# Mutating a minibinder against an NYN domain-containing protein

The starting design was a 90-residue minibinder that laid two helices and a loop against a helical face of its target, an NYN domain-containing protein from Actinomycetes.

Target sequence: MTLYVYVDNSNIWIEGQRIQAVRTGLAPDVRTAMARQITAPWTYDFGKFYDLLCPSDQFVGRSILFGSRPPENDSIWQKVRDADFEVVTFDRSVFTNKEKQVDTALATKMLEDSFTYMKSDMGDMAVLAAGDGDFLPTIRSLQGRGLGVRVVSWKHAVSRELRDTADEFVELDPHFDYLSRPPSS

Starting binder: DDDDEDVAEMSDEEAEELVESLDGSGMLQMILYVLDVSDKMRRNGSKPTSKELSISRNLLKVFRKMAENGYDIFSPPFIAAIIEEIEQIL

Predicted starting complex, target first:
């Protein structure tokens, strides 16, 4: 069994910042933080996240992270690559919806890989670290061809249909402290 | 009452224009349409509807034009795999 891992960075990072907002008292609960777009400074450890997604006893055929906004310098994305993720980012444009570009690129790459690299007779599995219900047709296509799909997300950041359709759902919430990086230094 | 009418057959010129004008999101939607029809056939044993067949015939033209013209967004093996899926529908 080989794992193929696809990460929507915003689902992990921004939605983790909403959890941090609740933990620091800026919002009473995650639903309010989502509705009012409340976040607090928080960053996850990319290496610990990779280790959580990619168990040492399994082969990893691909691990790729999709970001909607590159930093002013490349230092953050270099840390992501140092944690063994491939990185795809999109420049923000006033004339395009960058979030749809990320979701489209992620779904397209997963589908392409599912036809070219993943092997259902070997029990290969896609690991989708994302929560948007728009991924539902994509994961159903993999499952229809006999591939396994694991969804990984914060509980509040995953659509009900996506988590219920996946072959496995891994809730990130118990791992929040483990995944947390100290504030910048 | 089956209100699913067949779509008009796309001309080769229309398929060429579509290949040249669609962005990645539009192409993904076409791929997901094909894969959804194919999945329903495998999962449920359902036969495609007449409308689904007419759309799939048009999509075959589009993906064949992509293969001929060397569309850069998708790899040639992926395009070929989608064509095979459409051929299984038809």
């Amino acid at each position: 069994m080989t794992l193929y891992v696809y990460v929507d960075n915003s689902n992990i990072w921004i939605e983790g910042q909403r959890i941090q907002a609740v933990r620091t008292g800026l919002a009473p609960d995650v639903r309010t933080a989502m509705a009012r777009q409340i976040t607090a400074p928080w960053t996850y450890d990319f290496g610990k996240f990779y280790d959580l997604l990619c168990p040492s006893d399994q082969f990893v055929g691909r691990s790729i992270l999709f970001g909607s906004r590159p930093p002013e310098n490349d230092s953050i994305w270099q840390k992501v690559r140092d944690a063994d993720f491939e990185v795809v980012t999109f420049d923000r444009s006033v004339f395009t919806n960058k979030e749809k570009q990320v979701d489209t690129a992620l779904a397209t790459k997963m589908l392409e890989d599912s036809f070219t690299y993943m092997k259902s007779d070997m029990g290969d599995m896609a690991v989708l670290a994302a929560g948007d219900g728009d991924f539902l047709p994509t994961i159903r296509s993999l499952q229809g061809r006999g591939l396994g799909v694991r969804v990984v997300s914060w509980k509040h950041a995953v659509s009900r249909e996506l988590r219920d359709t996946a072959d496995e759902f891994v809730e990130l919430d118990p791992h929040f402290d483990y995944l947390s990086r100290p504030p910048s230094s | 009452d089956d209100d699913d009418e067949d779509v008009a057959e796309m001309s080769d010129e229309e398929a060429e224009e579509l290949v040249e004008s669609l962005d990645g999101s539009g192409m993904l939607q076409m791929i997901l349409y094909v894969l959804d029809v194919s999945d329903k056939m495998r999962r449920n044993g359902s036969k495609p509807t007449s409308k689904e067949l007419s759309i799939s015939r048009n999509l075959l033209k589009v993906f064949r034009k992509m293969a001929e013209n060397g569309y850069d967004i998708f790899s040639p093996p992926f395009i070929a795999a989608i064509i095979e899926e459409i051929e299984q529908i038809l």

Along binder helix 2, L28 rested on target T104 and A107, L32 on L111 and P137, L35 on F115 and S141, and D39 on G144. In the binder's loop, F74 covered target T108 and S75 hydrogen-bonded to target E112. From helix 4, F78 lay across target L111, E112 and F115, while A81 and E85 also met F115.

All structures here were predicted, and all outcomes came from scoring their interfaces, with nothing measured. Each candidate carried mutations in the binder and was compared with its parent, the best design up to that point.

## F78->N and I82->M

In the parent, F78 spanned target L111, E112 and F115, whereas I82 only grazed F115. Replacing both brought a large predicted loss. The binder adopted a different pose, in which N78 hydrogen-bonded to target E112 and T116 but left L111, and M82 stayed marginal. The new polar bonds were probably a poor exchange for a broad nonpolar ring.

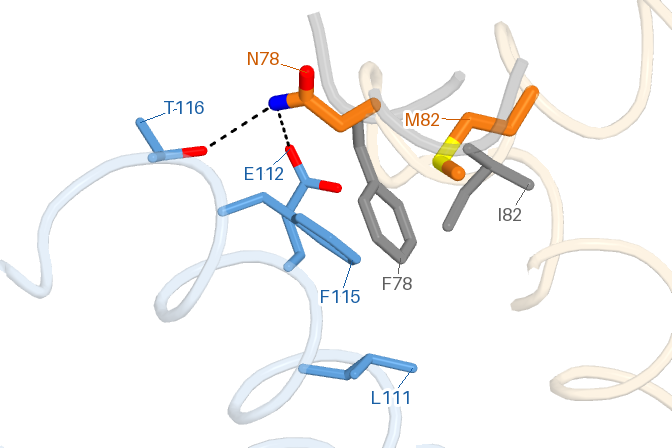
F78->N and I82->M beside target L111, E112, F115 and T116, with old side chains gray, new ones orange and target residues blue. In every panel, a dashed line is a polar contact in that particular model; only those that persist from model to model count as bonds in the text.

## L32->W and F78->W

Both original residues touched target L111, with L32 also reaching P137 and F78 reaching E112 and F115. The candidate was far inferior by the score. No reliable pose emerged, so crowding by two large indole rings around L111 was only a plausible explanation.

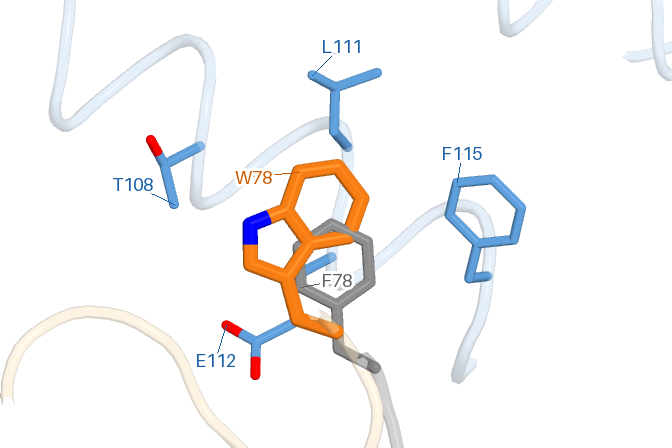
F78->W with target T108, L111, E112 and F115.

## L28->H and R42->L

L28 sat against target T104 and A107, while R42 brushed target R145. These mutations were predicted to impair binding severely, and the binder could not be placed with confidence. A polar imidazole may have suited the surface at A107 less well than leucine, although its effect was not isolated.

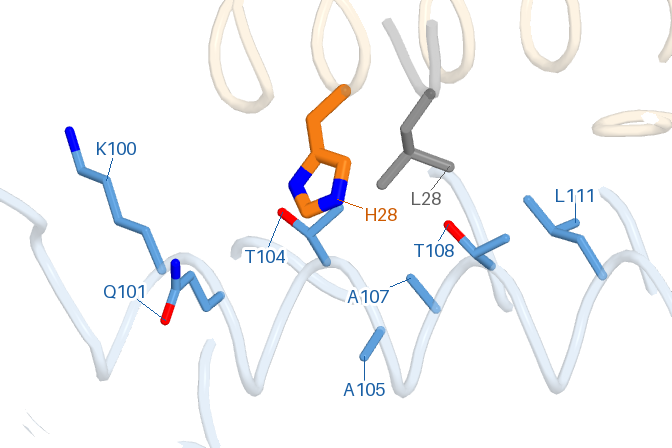
L28->H overlaid on the parent's pose, near target T104, A107 and T108.

## S25->E and D39->N

At opposite ends of helix 2's contact strip, S25 scarcely reached target T104 and D39 leaned on target G144. The result was a predicted gain, and this candidate became the parent.

The longer E25 lay against target K100 and formed a salt bridge with it. N39 kept the G144 contact and added a hydrogen bond to the backbone of target S141. An amide can donate to a backbone carbonyl, which a charged carboxylate cannot. Either new interaction, or both, could have supplied the gain.

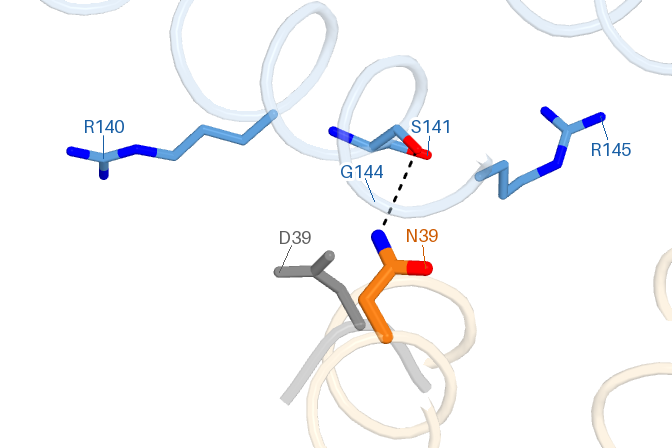
D39->N with target R140, S141, G144 and R145.

## N39->Q and A81->V

N39 now engaged the target's S141 backbone and G144, and the small A81 abutted target F115. Enlarging both gave a candidate inferior by the score.

Q39 still met G144 but lacked the hydrogen bond. V81 remained on F115, yet binder I82 and E85 lost their contacts with that ring, and L35 left S141. Glutamine may have overreached its partner, or branched valine may have held the neighbouring residues away.

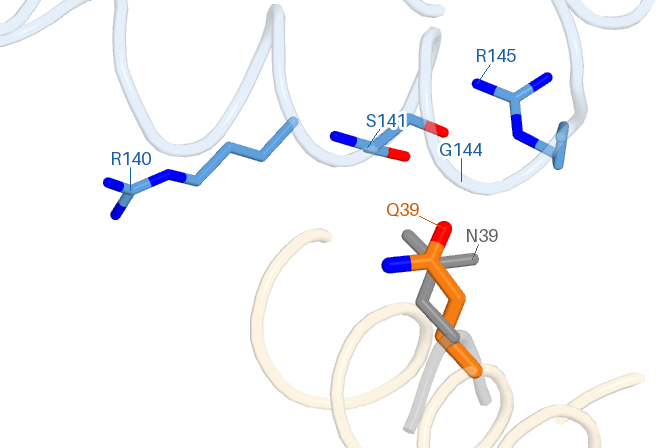
N39->Q near target R140, S141, G144 and R145.

## L35->Q and N39->T

L35 lay against target F115 and S141, one turn from N39 and its contacts with S141 and G144. A predicted loss followed. Q35 retained both contacts and even added hydrogen bonds to target S141 and R145, but T39 only skimmed R140 and G144. The cost of burying a polar amide, or the missing bond from position 39, probably outweighed the additions.

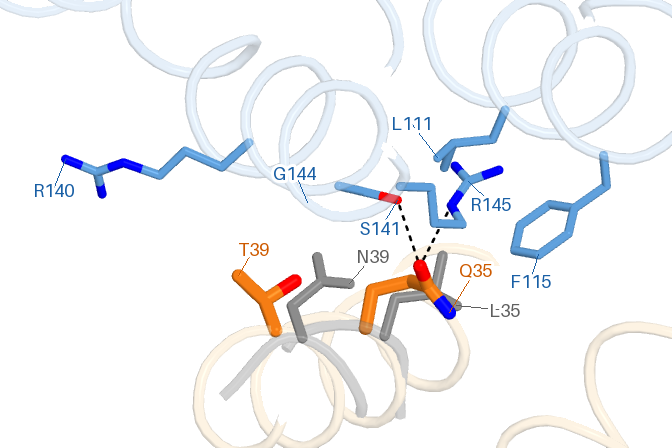
L35->Q and N39->T among target F115, R140, S141, G144 and R145.

## E25->N and F78->W

E25 paired with target K100, and F78 covered target L111, E112 and F115. Together, the mutations were predicted to impair binding.

N25 stayed against K100 but traded the salt bridge for a hydrogen bond to target T104. W78 kept the old ring's partners and reached T108 too, while binder S75 lost its backbone hydrogen bond to E112. The larger ring may have displaced the loop, though the lost charge could also have contributed.

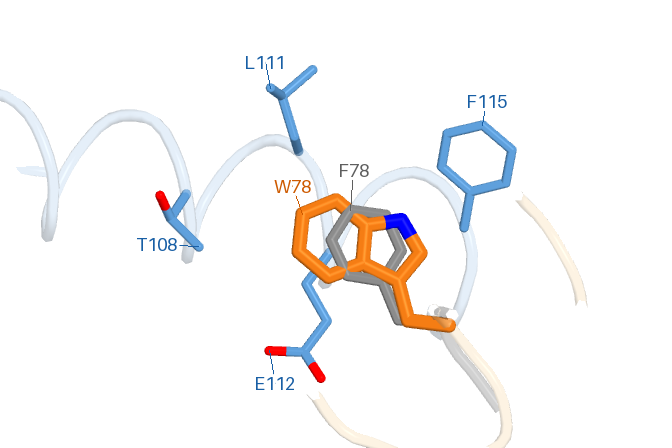
F78->W beside target T108, L111, E112 and F115.

## R42->L and E85->V

R42 made only glancing contact with target G144 and R145, whereas E85 rested on target F115. This candidate proved inferior by the score. L42 had no lasting partner, and V85 hardly reached F115. Valine, though more hydrophobic, was perhaps too short to replace glutamate's methylene groups, and it is also less favourable in a helix.

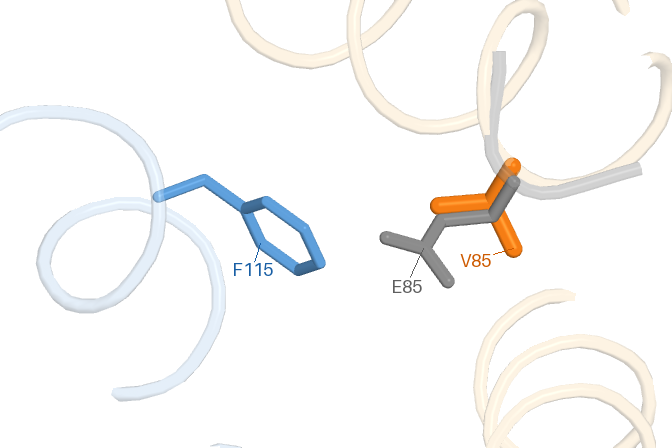
E85->V with target F115.

## F74->I and E85->L

The loop's F74 covered target T108, and E85 bordered target F115. Here the predicted loss was large. Without a dependable model of the complex, contacts could not explain it. The loop may have needed a flat aromatic ring, but the change at position 85 could have shared the blame.

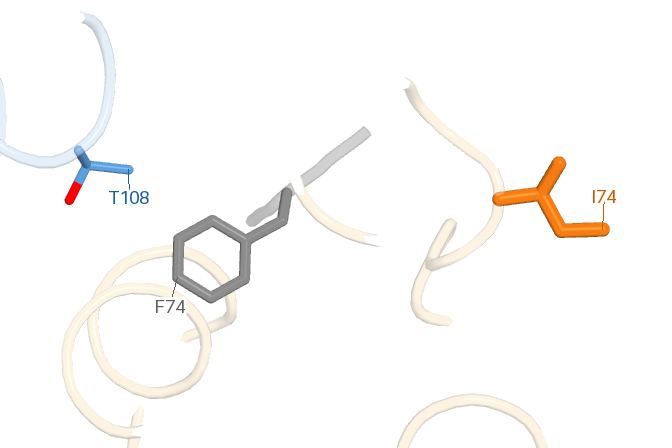
F74->I superimposed on the parent's pose, beside target T108.

## M27->A and I73->M

Neither M27 in helix 2 nor I73 in the loop touched the target consistently. The candidate was superior by the score, and both mutations passed into the new parent. A27 remained out of contact and M73 merely grazed target T108, so the contacts did not explain the gain. An indirect effect on the binder's own packing was possible.

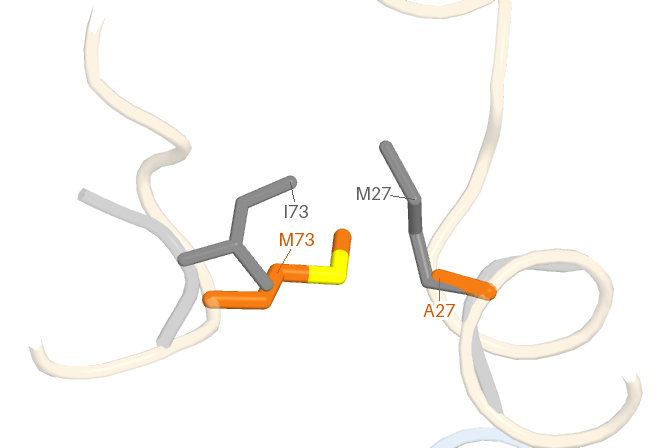
I73->M and M27->A, with no target residue near enough to be drawn.

## R42->D and R43->N

At the rim of the interface, R42 brushed target R145 and R43 brushed target G144. Predicted binding was essentially unchanged, and the parent was retained. D42 found no steady partner. N43 hydrogen-bonded to the G144 backbone, but binder N39 lost its hold on both S141 and G144, suggesting that one interaction had simply replaced another.

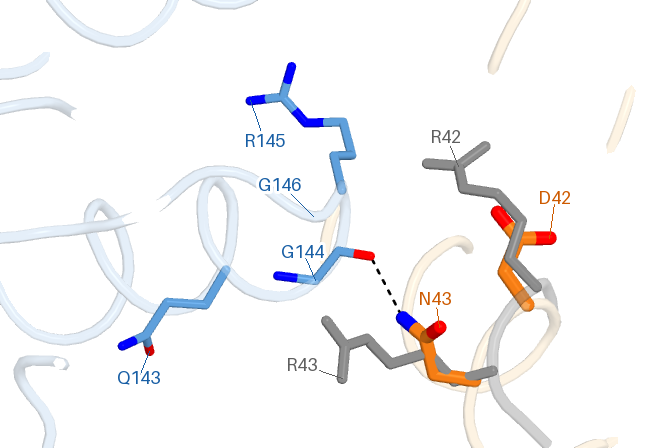
R42->D and R43->N with target Q143, G144, R145 and G146.

## R42->K and R43->K

The same arginines, lightly touching target R145 and G144, were next exchanged for residues of equal charge. The candidate came out about level with the parent and was not carried forward. K43 settled against G144, while K42 made no persistent contact. Arginine's guanidinium group apparently offered little here that lysine could not.

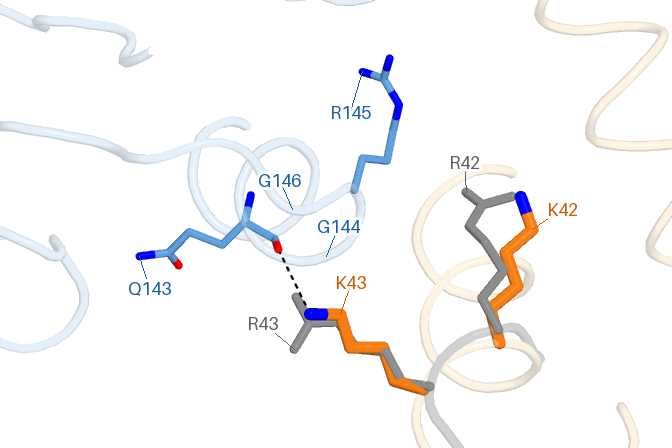
R42->K and R43->K near target Q143, G144, R145 and G146.

## S75->H and F78->R

S75 held target E112 through backbone and side-chain hydrogen bonds, beside F78 on L111, E112 and F115. The pair of mutations was predicted to impair binding greatly, and no trustworthy pose was obtained. Although arginine can pair with glutamate, its charge may have been costly beside L111 and F115. Histidine may also have been too bulky for serine's place.

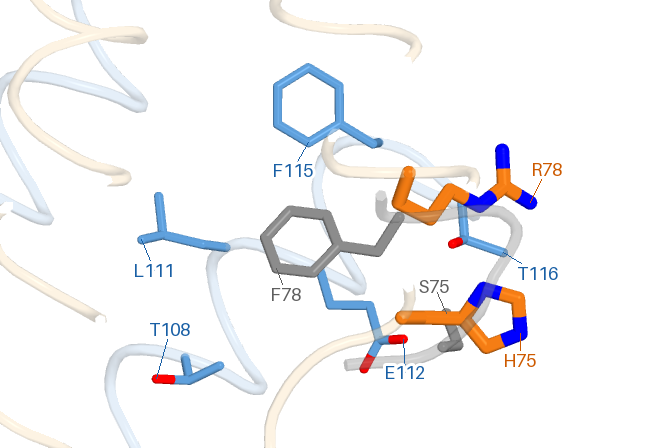
S75->H and F78->R with target T108, L111, E112, F115 and T116.

## N39->L and F78->H

N39 bonded to the target's S141 backbone and touched G144, while F78 lay on target L111, E112 and F115. By the score, this candidate was far inferior.

L39 kept only G144, as its side chain could not hydrogen-bond. Binder E25 also lost a bond it had acquired to target T104. H78 touched the same residues as phenylalanine, but its smaller, more polar ring probably covered them less favourably. Either mutation could have driven the loss.

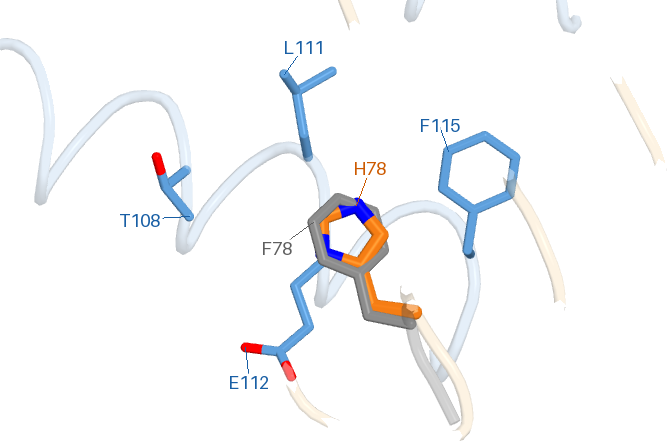
F78->H with target T108, L111, E112 and F115.

## E25->A and A81->L

E25 formed a salt bridge with target K100 and a hydrogen bond with T104, and A81 sat against target F115. The outcome was a predicted loss.

A25 gave up both interactions and just skimmed T104. L81 touched F115, but binder I82 and E85 no longer did, as in the candidate with valine at 81. That repetition suggested that extra bulk here wedged helix 4 away from the ring.

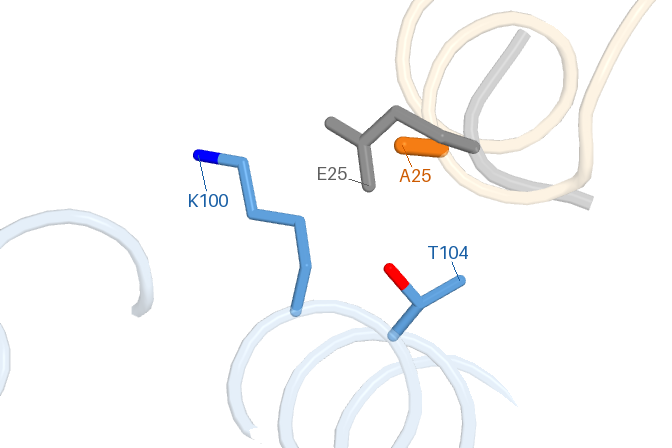
E25->A with target K100 and T104.

## E25->L and R43->M

In the parent, E25 engaged target K100 and T104, and R43 lightly touched target G144. The mutations made no appreciable difference to predicted binding, so the parent stood.

L25 only grazed T104, while M43 lay more fully against G144. The salt bridge therefore seemed dispensable: either it contributed little, or the new residues compensated for it. This also cast further suspicion on A81->L in the preceding candidate, without proving it responsible.

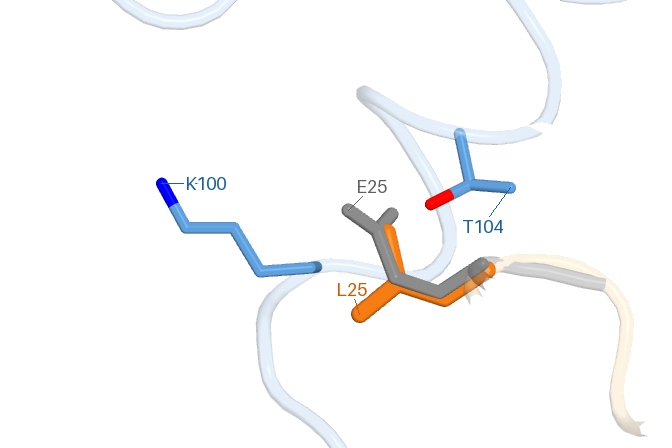
E25->L beside target K100 and T104.

## The resulting design

The best design combined S25->E, M27->A, D39->N and I73->M. It was far superior to the start by the score, and its interface was predicted with confidence.

Final binder: DDDDEDVAEMSDEEAEELVESLDGEGALQMILYVLDVSNKMRRNGSKPTSKELSISRNLLKVFRKMAENGYDMFSPPFIAAIIEEIEQIL

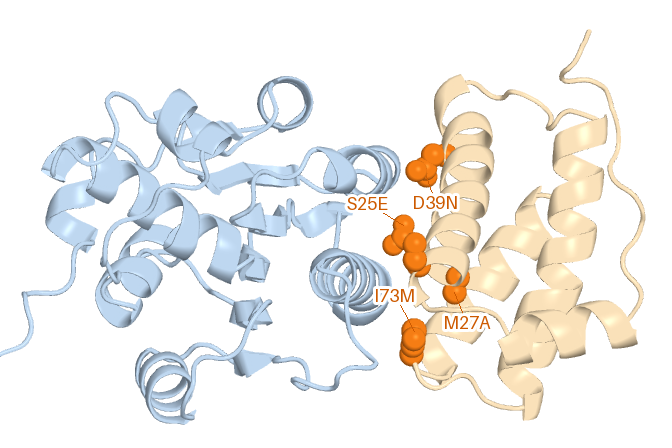
The whole final complex, with the target pale blue, the binder pale orange and side chains that differ from the start as orange spheres.

The predictions favoured a closely fitted, largely nonpolar core: binder leucines at 28, 32 and 35 along target A107, L111, P137 and F115, with F74 on target T108 and F78 across L111, E112 and F115. Every candidate that replaced one of these residues was inferior, although each carried a second mutation. Around target F115, a small A81 appeared to leave room for binder I82 and the long E85.

Among the binder's polar residues, the predictions favoured serine at 75 for target E112 and asparagine at 39 for the S141 backbone. Glutamate at 25 suited target K100 but was replaceable in one pairing, and positions 42 and 43 tolerated varied chemistry. A27 and M73 were favoured together for no evident reason. The changes to avoid were extra bulk at 32, 78 or 81, polar or charged residues in the core, and loss of reach at 85. Added hydrogen bonds did not rescue predicted binding when they came at the expense of nonpolar packing.